Scientist: The target is a DUF952 domain-containing protein from Chitinophagaceae: MIYHVLKKADWENALQQGVYKPASLSTEGFIHASKATQVAGVLQRYFKNEKDLLLLHINEHALLEPFTYEFSESVNDEFPHIFGPMNLDAVINVEPI

The starting antibody Fv, with heavy (HC) and light (LC) chains each numbered sequentially, is: VH: QVQLVQSGAEVKKPGSSVKVSCKASGGILDYPLFSWVRQAPGQGLEWMGWILLSEGRTNYAQKFQGRVIITADESSNTAYMELNSLKSEDTAVYYCAKQSILENEKTGSYSNAGFGIWGQGTMVTVSS VL: DIVLTQTPLSLPVSLGDQASISCRSSQSLLYKKRNPFLHWYLQKPGQSPKLLIYKVSDRLSGVPDRFSGSGSGTDFTLKISRVEAEDLGVYFCSQLLQRNRTTFGAGTKLELK

Here is the predicted structure of the unmutated complex.
Amino acid sequence: MIYHVLKKADWENALQQGVYKPASLSTEGFIHASKATQVAGVLQRYFKNEKDLLLLHINEHALLEPFTYEFSESVNDEFPHIFGPMNLDAVINVEPI
Amino acid sequence: QVQLVQSGAEVKKPGSSVKVSCKASGGILDYPLFSWVRQAPGQGLEWMGWILLSEGRTNYAQKFQGRVIITADESSNTAYMELNSLKSEDTAVYYCAKQSILENEKTGSYSNAGFGIWGQGTMVTVSS
Amino acid sequence: DIVLTQTPLSLPVSLGDQASISCRSSQSLLYKKRNPFLHWYLQKPGQSPKLLIYKVSDRLSGVPDRFSGSGSGTDFTLKISRVEAEDLGVYFCSQLLQRNRTTFGAGTKLELK
Repeated sequence: MIYHVLKKADWENALQQGVYKPASLSTEGFIHASKATQVAGVLQRYFKNEKDLLLLHINEHALLEPFTYEFSESVNDEFPHIFGPMNLDAVINVEPI
Repeated sequence: QVQLVQSGAEVKKPGSSVKVSCKASGGILDYPLFSWVRQAPGQGLEWMGWILLSEGRTNYAQKFQGRVIITADESSNTAYMELNSLKSEDTAVYYCAKQSILENEKTGSYSNAGFGIWGQGTMVTVSS
Repeated sequence: DIVLTQTPLSLPVSLGDQASISCRSSQSLLYKKRNPFLHWYLQKPGQSPKLLIYKVSDRLSGVPDRFSGSGSGTDFTLKISRVEAEDLGVYFCSQLLQRNRTTFGAGTKLELK
């Protein structure tokens, strides 16, 4: 199980389009994801004082694109990255946060 | 550990069809993405397509679109590959292979990896 | 489709030699500074292929450390520091692409002189 924090509006757009293609795909080549233990740190570093956030629960074994963990020197930890558009049927739960 | 056991060798006439089975057994199937790969005598490996057993979803190599049908029976952990309109150049060993999710022992990270588990291969001979 | 070009197609060696096998991709699937999903297999006569190295440089458990993989962008190399008889056979590179599609190189036969 891996996780992804996004704005509610971005998720609503993904549902309308039938696939999730965040800007990081074009700018960085992958979708940022997290282990369960990393979510709190992600919220603190990148989403502090943000509202209308959702947490996606992603079954990495149902992804149609390849994934791997990559080291982040700025955080000194490894994070899961998804290398392509995410199929929505890999998302098994959507949690308001 | 998981083992892939394929059906036996077949001899076929041109214009006919073949259906090869691949059964997974002997372990927990943690990533149910299975590919079919063939190898003509003395030649290289050729990816034909995959199936995701849990959803029955498939993806085929362009060369085989319209001729190959990959199916599965999730209850028996068995994948099937059917190749239609056989020609002599379809004479090959047909492998099933499971794509692995592997941990890097140095870093502890996980990733999609190559084919870590292969069936024994099924020889299909197409001759008049 | 992405084409993987292996060189050489045949590599004659003596036991104890260092061997080097090249795999070149027609385009990069992944962005710079990341390990691409490029893998190496060994197929011995009469056997199924066996995975040796995944993600360019990660050895599968049980693969001797005389095998090393390297490369980036479009250019990748498998090296064997001291060839042993059990290393003889055909080496294939492969690349995992979008939608988990796969391509294989044509193979490099490592054989005795």

Colleague: Every structure and outcome here is a prediction, with no binding measurements behind it.

Scientist: HC Arg57 lies against target Leu64 and forms a salt bridge with Asp89, while LC Lys55 hydrogen-bonds to target Thr68. What does HC R57G/LC K55Y do to complex formation?

Colleague: It is predicted to be disfavoured, so the starting sequence remains the working design. No reliable pose emerges. Removing two positive, hydrogen-bonding side chains may be the cost, but their effects can't be separated.

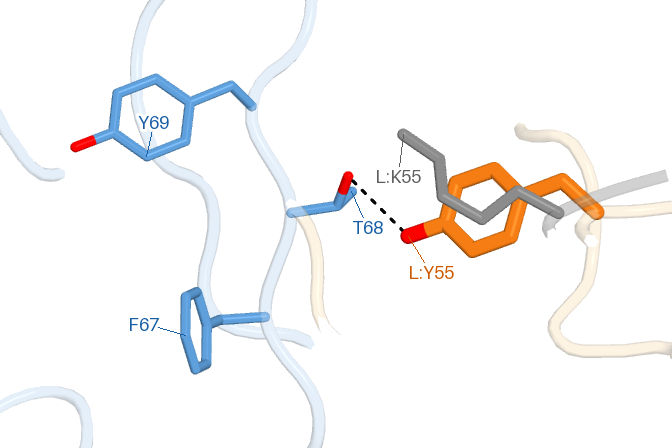
LC K55Y near target Phe67, Thr68 and Tyr69, with the old side chain gray, the new one orange and target residues blue. Each close-up shows one of several predicted models, with close polar atoms joined by dashes; a bond that most other predictions lack is treated as absent in the text.

Scientist: LC Phe37 nestles against target Pro66, Phe67, Thr68 and Phe83. If we swap in LC F37Y, does the binder hold on any differently?

Colleague: Yes, its predicted hold weakens, and its placement becomes uncertain. Tyrosine adds only a hydroxyl, which suggests this largely nonpolar patch has little room or no partner for one.

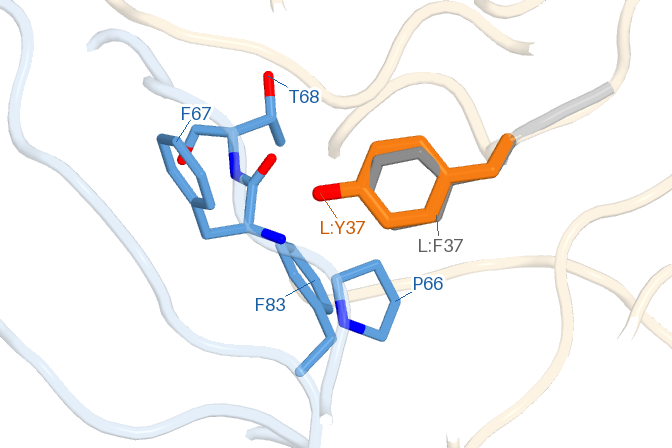
LC F37Y overlaid on the earlier pose, with target Pro66, Phe67, Thr68 and Phe83.

Scientist: HC Ser111 touches target Thr68, and LC Arg34 meets target Phe30 and pairs with Glu70. Does HC S111L/LC R34D reduce the hold?

Colleague: Yes, the modelled hold is reduced, with no dependable pose. Aspartate could repel target Glu70, or leucine could crowd Thr68.

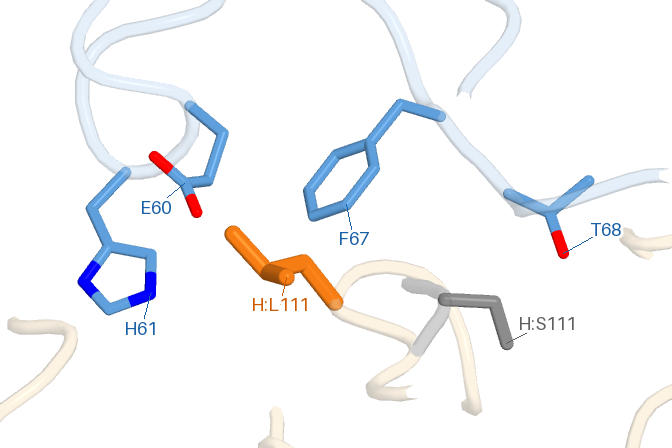
HC S111L overlaid on the earlier pose, with target Glu60, His61, Phe67 and Thr68.

Scientist: HC Leu52 only grazes target Leu64. Does HC L52E make it bind better?

Colleague: Yes, predicted binding rises sharply, and this becomes the working design. HC Glu52 still only grazes target Leu64, though HC Ser111 gains a hydrogen bond to target Thr68. The contacts hardly explain so large a gain; the effect may be indirect, through loop positioning.

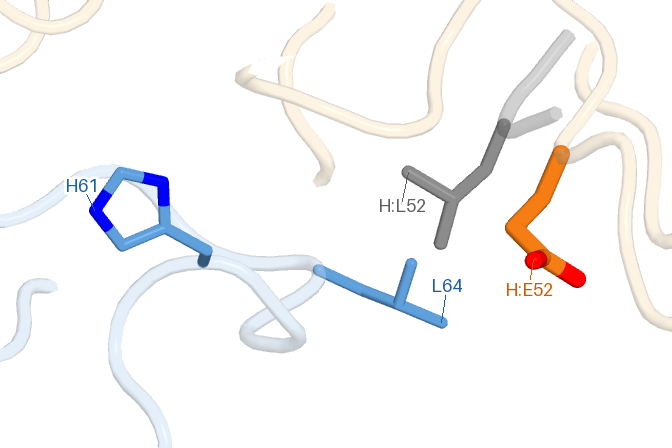
HC L52E beside target His61 and Leu64.

Scientist: LC Phe37 covers the patch around target Pro66 and Phe83, and LC Asn100 hydrogen-bonds to the backbone of target Leu64. Predict the outcome of LC F37W/N100T.

Colleague: Complex formation is predicted to be strongly disfavoured, and no trustworthy pose results. Tryptophan may be too bulky, or threonine too short to reach that backbone.

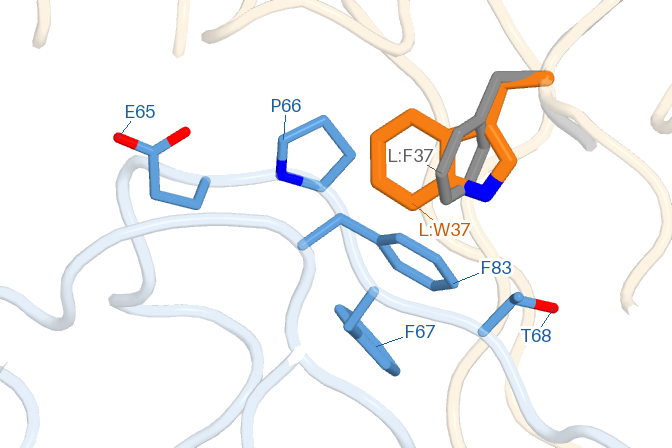
LC F37W overlaid on the earlier pose, with target Glu65 through Thr68 and Phe83.

Scientist: HC Arg57 contacts target Leu64 and Asp89, and HC Tyr110 rests on target Phe67. Does the hold change with HC R57K/Y110L?

Colleague: Not really; it is predicted to be about the same, so neither edit is kept. HC Lys57 loses the salt bridge and only brushes target Leu64, while HC Leu110 lies against target Glu60 and Phe67. HC Asp30 also loses a backbone hydrogen bond to target His61. Either those losses matter little or the leucine offsets them.

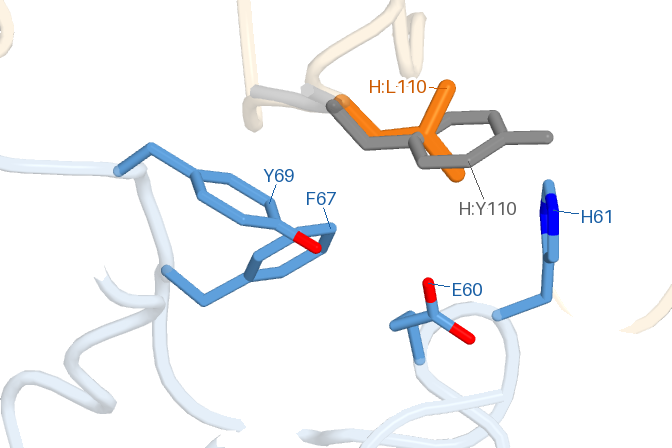
HC Y110L among target Glu60, His61, Phe67 and Tyr69.

Scientist: HC Glu55 sits close to target Asp89, another negative charge. Does HC E55R weaken the hold?

Colleague: Yes, the predicted hold is much weaker, with no convincing pose. Simple charge pairing would suggest the opposite, so the contacts don't explain it. Perhaps a second arginine so near HC Arg57 disturbs the loop.

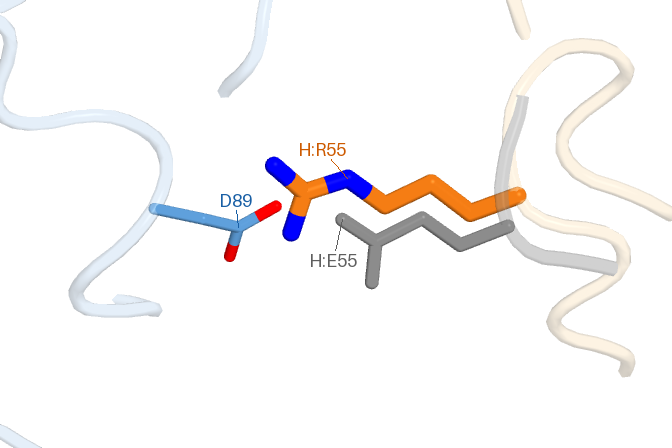
HC E55R overlaid on the earlier pose, with target Asp89.

Scientist: LC Tyr31 leans on target Gly29. Is binding any better with LC Y31R?

Colleague: No, computed binding stays about level, and the working design stands. LC Arg31 just skims target Glu28, and LC Pro36 loses contact with target Phe83. The tyrosine ring seems dispensable.

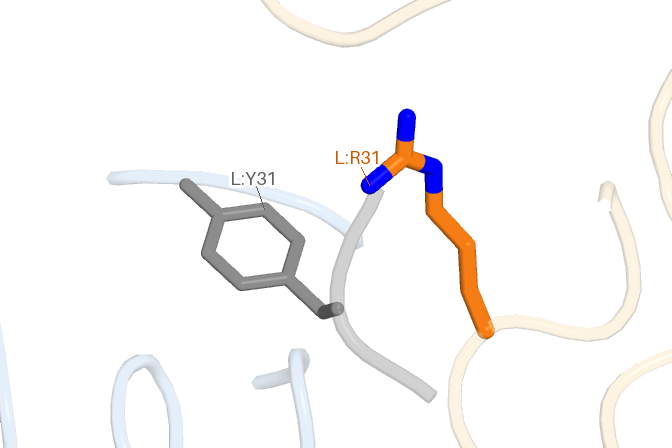
LC Y31R with the earlier binder overlaid on the new pose, and no target residue close enough to draw.

Scientist: HC Asn112 touches target Pro66 and hydrogen-bonds to the backbone of Phe67, including through its own backbone. What is the forecast for HC N112Y?

Colleague: Complex formation is predicted to be heavily disfavoured, and the pose is unresolved. A compact amide suits close bonding to a backbone, which a large ring probably can't reproduce.

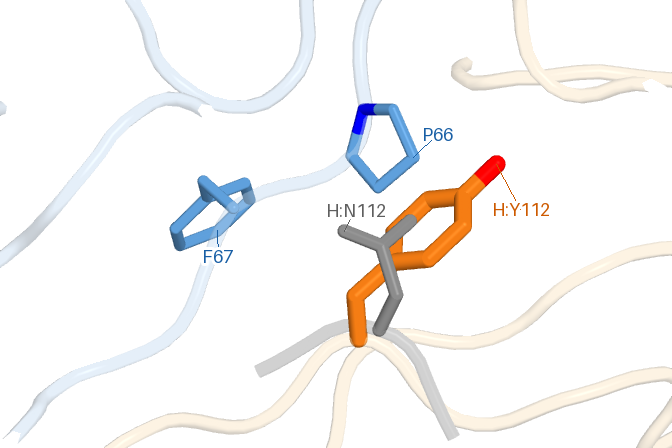
HC N112Y overlaid on the earlier pose, with target Pro66 and Phe67.

Scientist: HC Leu33 brushes target Leu64, and LC Phe37 contacts target Pro66 through Thr68 and Phe83. If we swap in HC L33I/LC F37I, is the hold different?

Colleague: Yes, it is predicted to lose much of its hold, leaving no credible pose. Isoleucine may fail to cover the patch as a flat ring does, though the HC edit could contribute too.

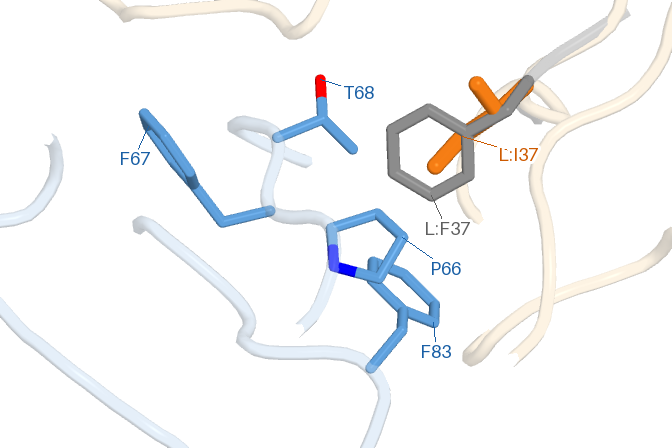
LC F37I overlaid on the earlier pose, with target Pro66, Phe67, Thr68 and Phe83.

Scientist: HC Asn112 bonds to the backbone of target Phe67, and LC Phe37 rests against that same stretch. Does HC N112D/LC F37W reduce the hold?

Colleague: Yes, the modelled hold drops steeply, and the binder can't be placed reliably. Aspartate keeps asparagine's shape but loses its side-chain hydrogen-bond donor, which may matter here. Tryptophan's bulk could equally be responsible.

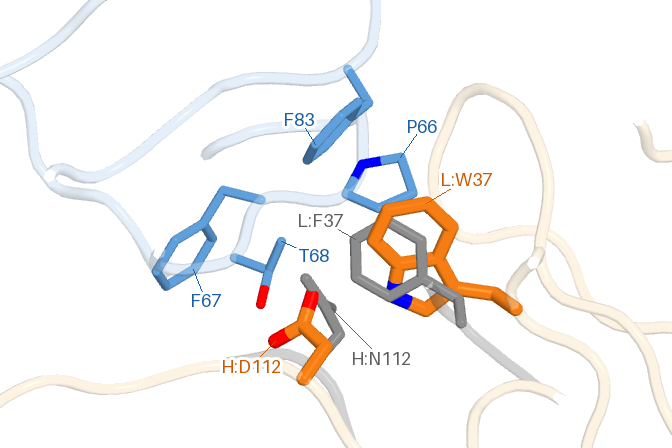
LC F37W and HC N112D with target Pro66, Phe67, Thr68 and Phe83.

Scientist: HC Tyr31 lies on target His61 and hydrogen-bonds to the backbone of Leu63, while LC Pro36 touches target Phe83. Does HC Y31I/LC P36S improve binding?

Colleague: No, it is expected to bind worse. HC Ile31 makes no lasting contact, and LC Ser36 merely grazes target Thr68. Losing contacts at both sites may add up, and serine may loosen a loop that proline stiffens.

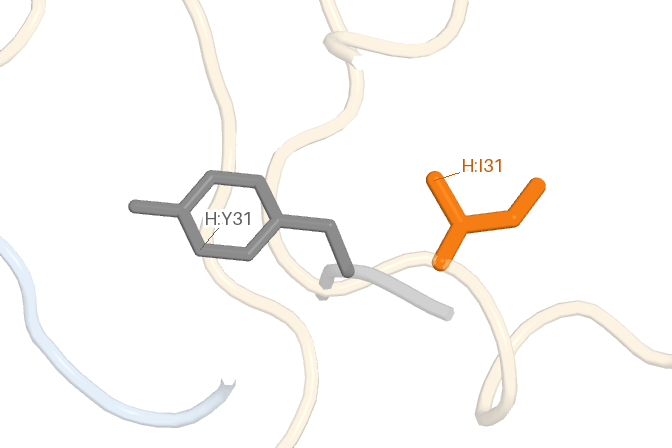
HC Y31I with the earlier binder overlaid on the new pose, and no target residue close enough to draw.

Scientist: HC Tyr110 rests on target Phe67, and LC Tyr31 on target Gly29. Predict the outcome of HC Y110R/LC Y31P.

Colleague: Complex formation is predicted to be strongly favoured, and both edits join HC L52E in the working design. HC Arg110 keeps the contact with target Phe67, forms a salt bridge with Glu60, and hydrogen-bonds to Tyr69, including backbone to backbone. LC Pro31 settles against target Glu70 and Phe83. Meanwhile, LC Arg34 loses its salt bridge to target Glu70, and LC Pro36 leaves target Phe83. Arginine's long stem and charged tip plausibly suit an aromatic surface beside an acid, but proline may share the credit.

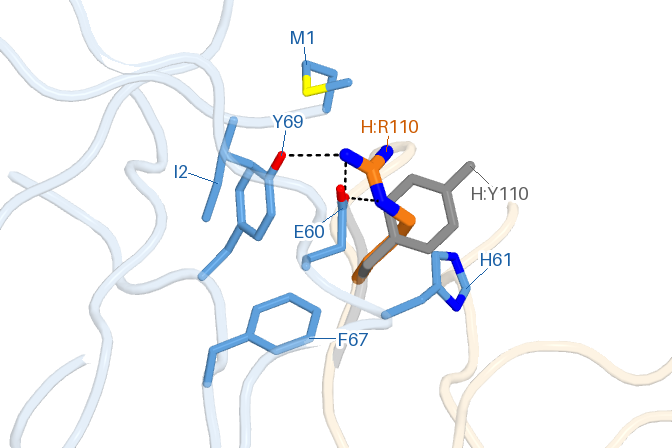
HC Y110R among target Met1, Ile2, Glu60, His61, Phe67 and Tyr69.

Scientist: HC Ser111 hydrogen-bonds to target Thr68, and the backbone of LC Arg99 bonds to target Glu65. Does the binder hold differently with HC S111T/LC R99P?

Colleague: Yes, the predicted hold loosens. HC Thr111 keeps its bond and adds one to the backbone of target Phe67, but LC Pro99 scarcely reaches target Glu65. HC Tyr31 and LC Asn100 gain hydrogen bonds to target Leu64 and Glu65, respectively. However, HC Tyr31 leaves target His61, LC Leu30 leaves target Phe83, and LC Leu96 leaves target Pro66. That lost packing may outweigh the new bonds, with neither edit singled out.

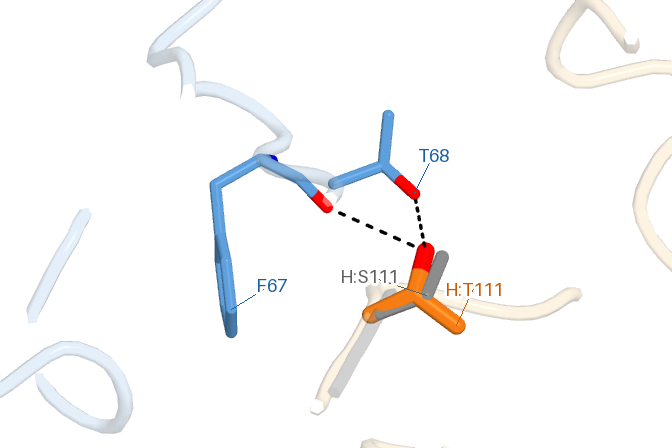
HC S111T beside target Phe67 and Thr68.

Scientist: HC Tyr31 lies against target His61. Does HC Y31N weaken the hold?

Colleague: No, the computed hold is essentially unaffected, and the working design stands. HC Asn31 only brushes target His61, and LC Asn100 loses contact with target Pro66. The ring appears to contribute little in this design.

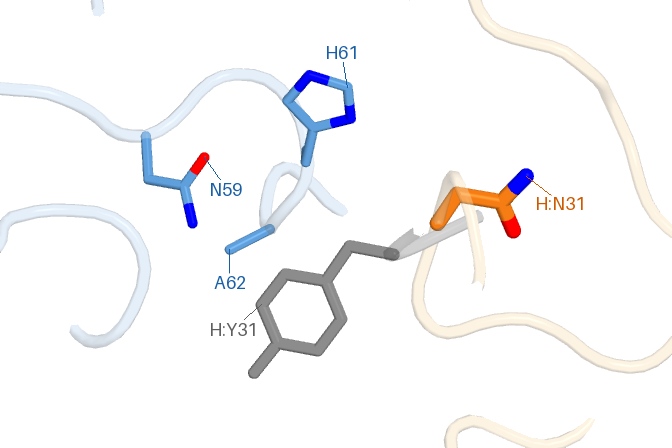
HC Y31N near target Asn59, His61 and Ala62.

Scientist: HC Arg110 engages target Glu60, Phe67 and Tyr69, while HC Asn112 contacts target Pro66 and bonds to the Phe67 backbone. Does HC R110T/N112Y bind better?

Colleague: No, predicted binding is far worse. HC Thr110 retains only its contact with target Phe67, and HC Tyr112 only the backbone-to-backbone bond. LC Leu30 and LC Asn100 also part from target Phe83 and Pro66. The lost polar contacts probably matter, but HC N112Y is harmful alone, so the threonine's share is unclear.

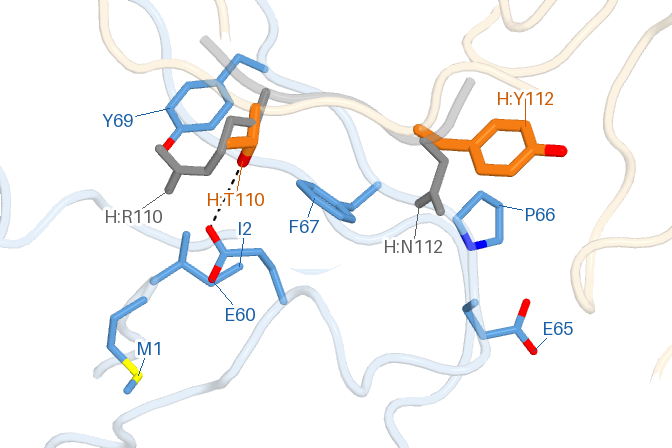
HC R110T/N112Y with target Glu60, Pro66, Phe67, Tyr69 and nearby residues.

Scientist: HC Glu52 now rests against target Leu64. What does HC E52L do to complex formation?

Colleague: It is predicted to be strongly disfavoured, so glutamate stays. HC Leu52 makes only glancing contact with target Leu64. The preference for glutamate thus appears in two backgrounds, though that small contact change doesn't fully explain it.

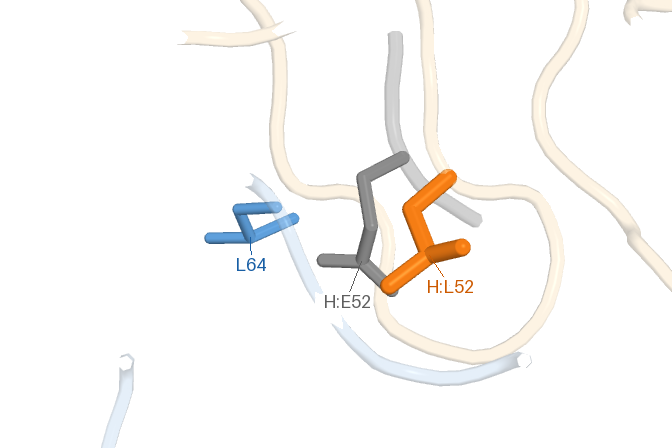
HC E52L beside target Leu64.

Scientist: Which design is best overall?

Colleague: The one carrying HC L52E/HC Y110R/LC Y31P. It has a confidently modelled interface and is predicted to bind far better than the start: VH: QVQLVQSGAEVKKPGSSVKVSCKASGGILDYPLFSWVRQAPGQGLEWMGWIELSEGRTNYAQKFQGRVIITADESSNTAYMELNSLKSEDTAVYYCAKQSILENEKTGSRSNAGFGIWGQGTMVTVSS VL: DIVLTQTPLSLPVSLGDQASISCRSSQSLLPKKRNPFLHWYLQKPGQSPKLLIYKVSDRLSGVPDRFSGSGSGTDFTLKISRVEAEDLGVYFCSQLLQRNRTTFGAGTKLELK

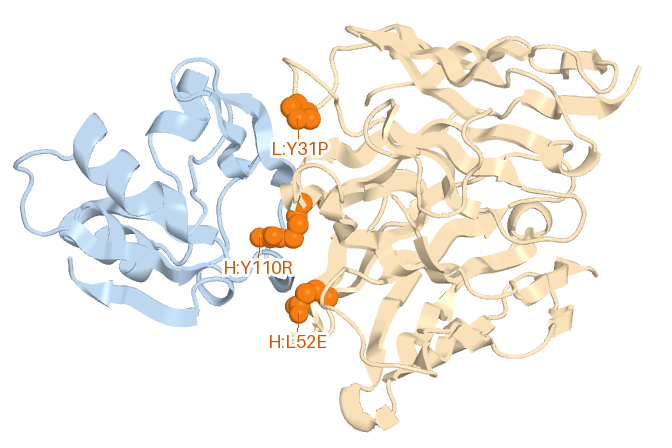
The final complex, with the target pale blue, the binder pale orange and side chains that differ from the start as orange spheres.

Scientist: What does this target want from a binder?

Colleague: The predictions favour a close fit along target Pro66 through Tyr69, with the third HC loop hydrogen-bonding to its backbone. That means a compact amide at HC Asn112, with HC Ser111 bonding to target Thr68. On the nonpolar patch extending to target Phe83, they favour the plain aromatic ring of LC Phe37. They also favour HC Arg110, reaching target Glu60, together with LC Pro31 against target Phe83, although those two are supported as a pair.

Glutamate is strongly preferred over leucine at HC 52, despite having no salt bridge to the target. HC 31 and LC 31 can each lose their ring without a clear penalty. The predictions argue against a bulky ring at HC 112, a hydroxyl on the LC 37 ring, and reversing the charge of HC Glu55, however attractive target Asp89 looks as a partner.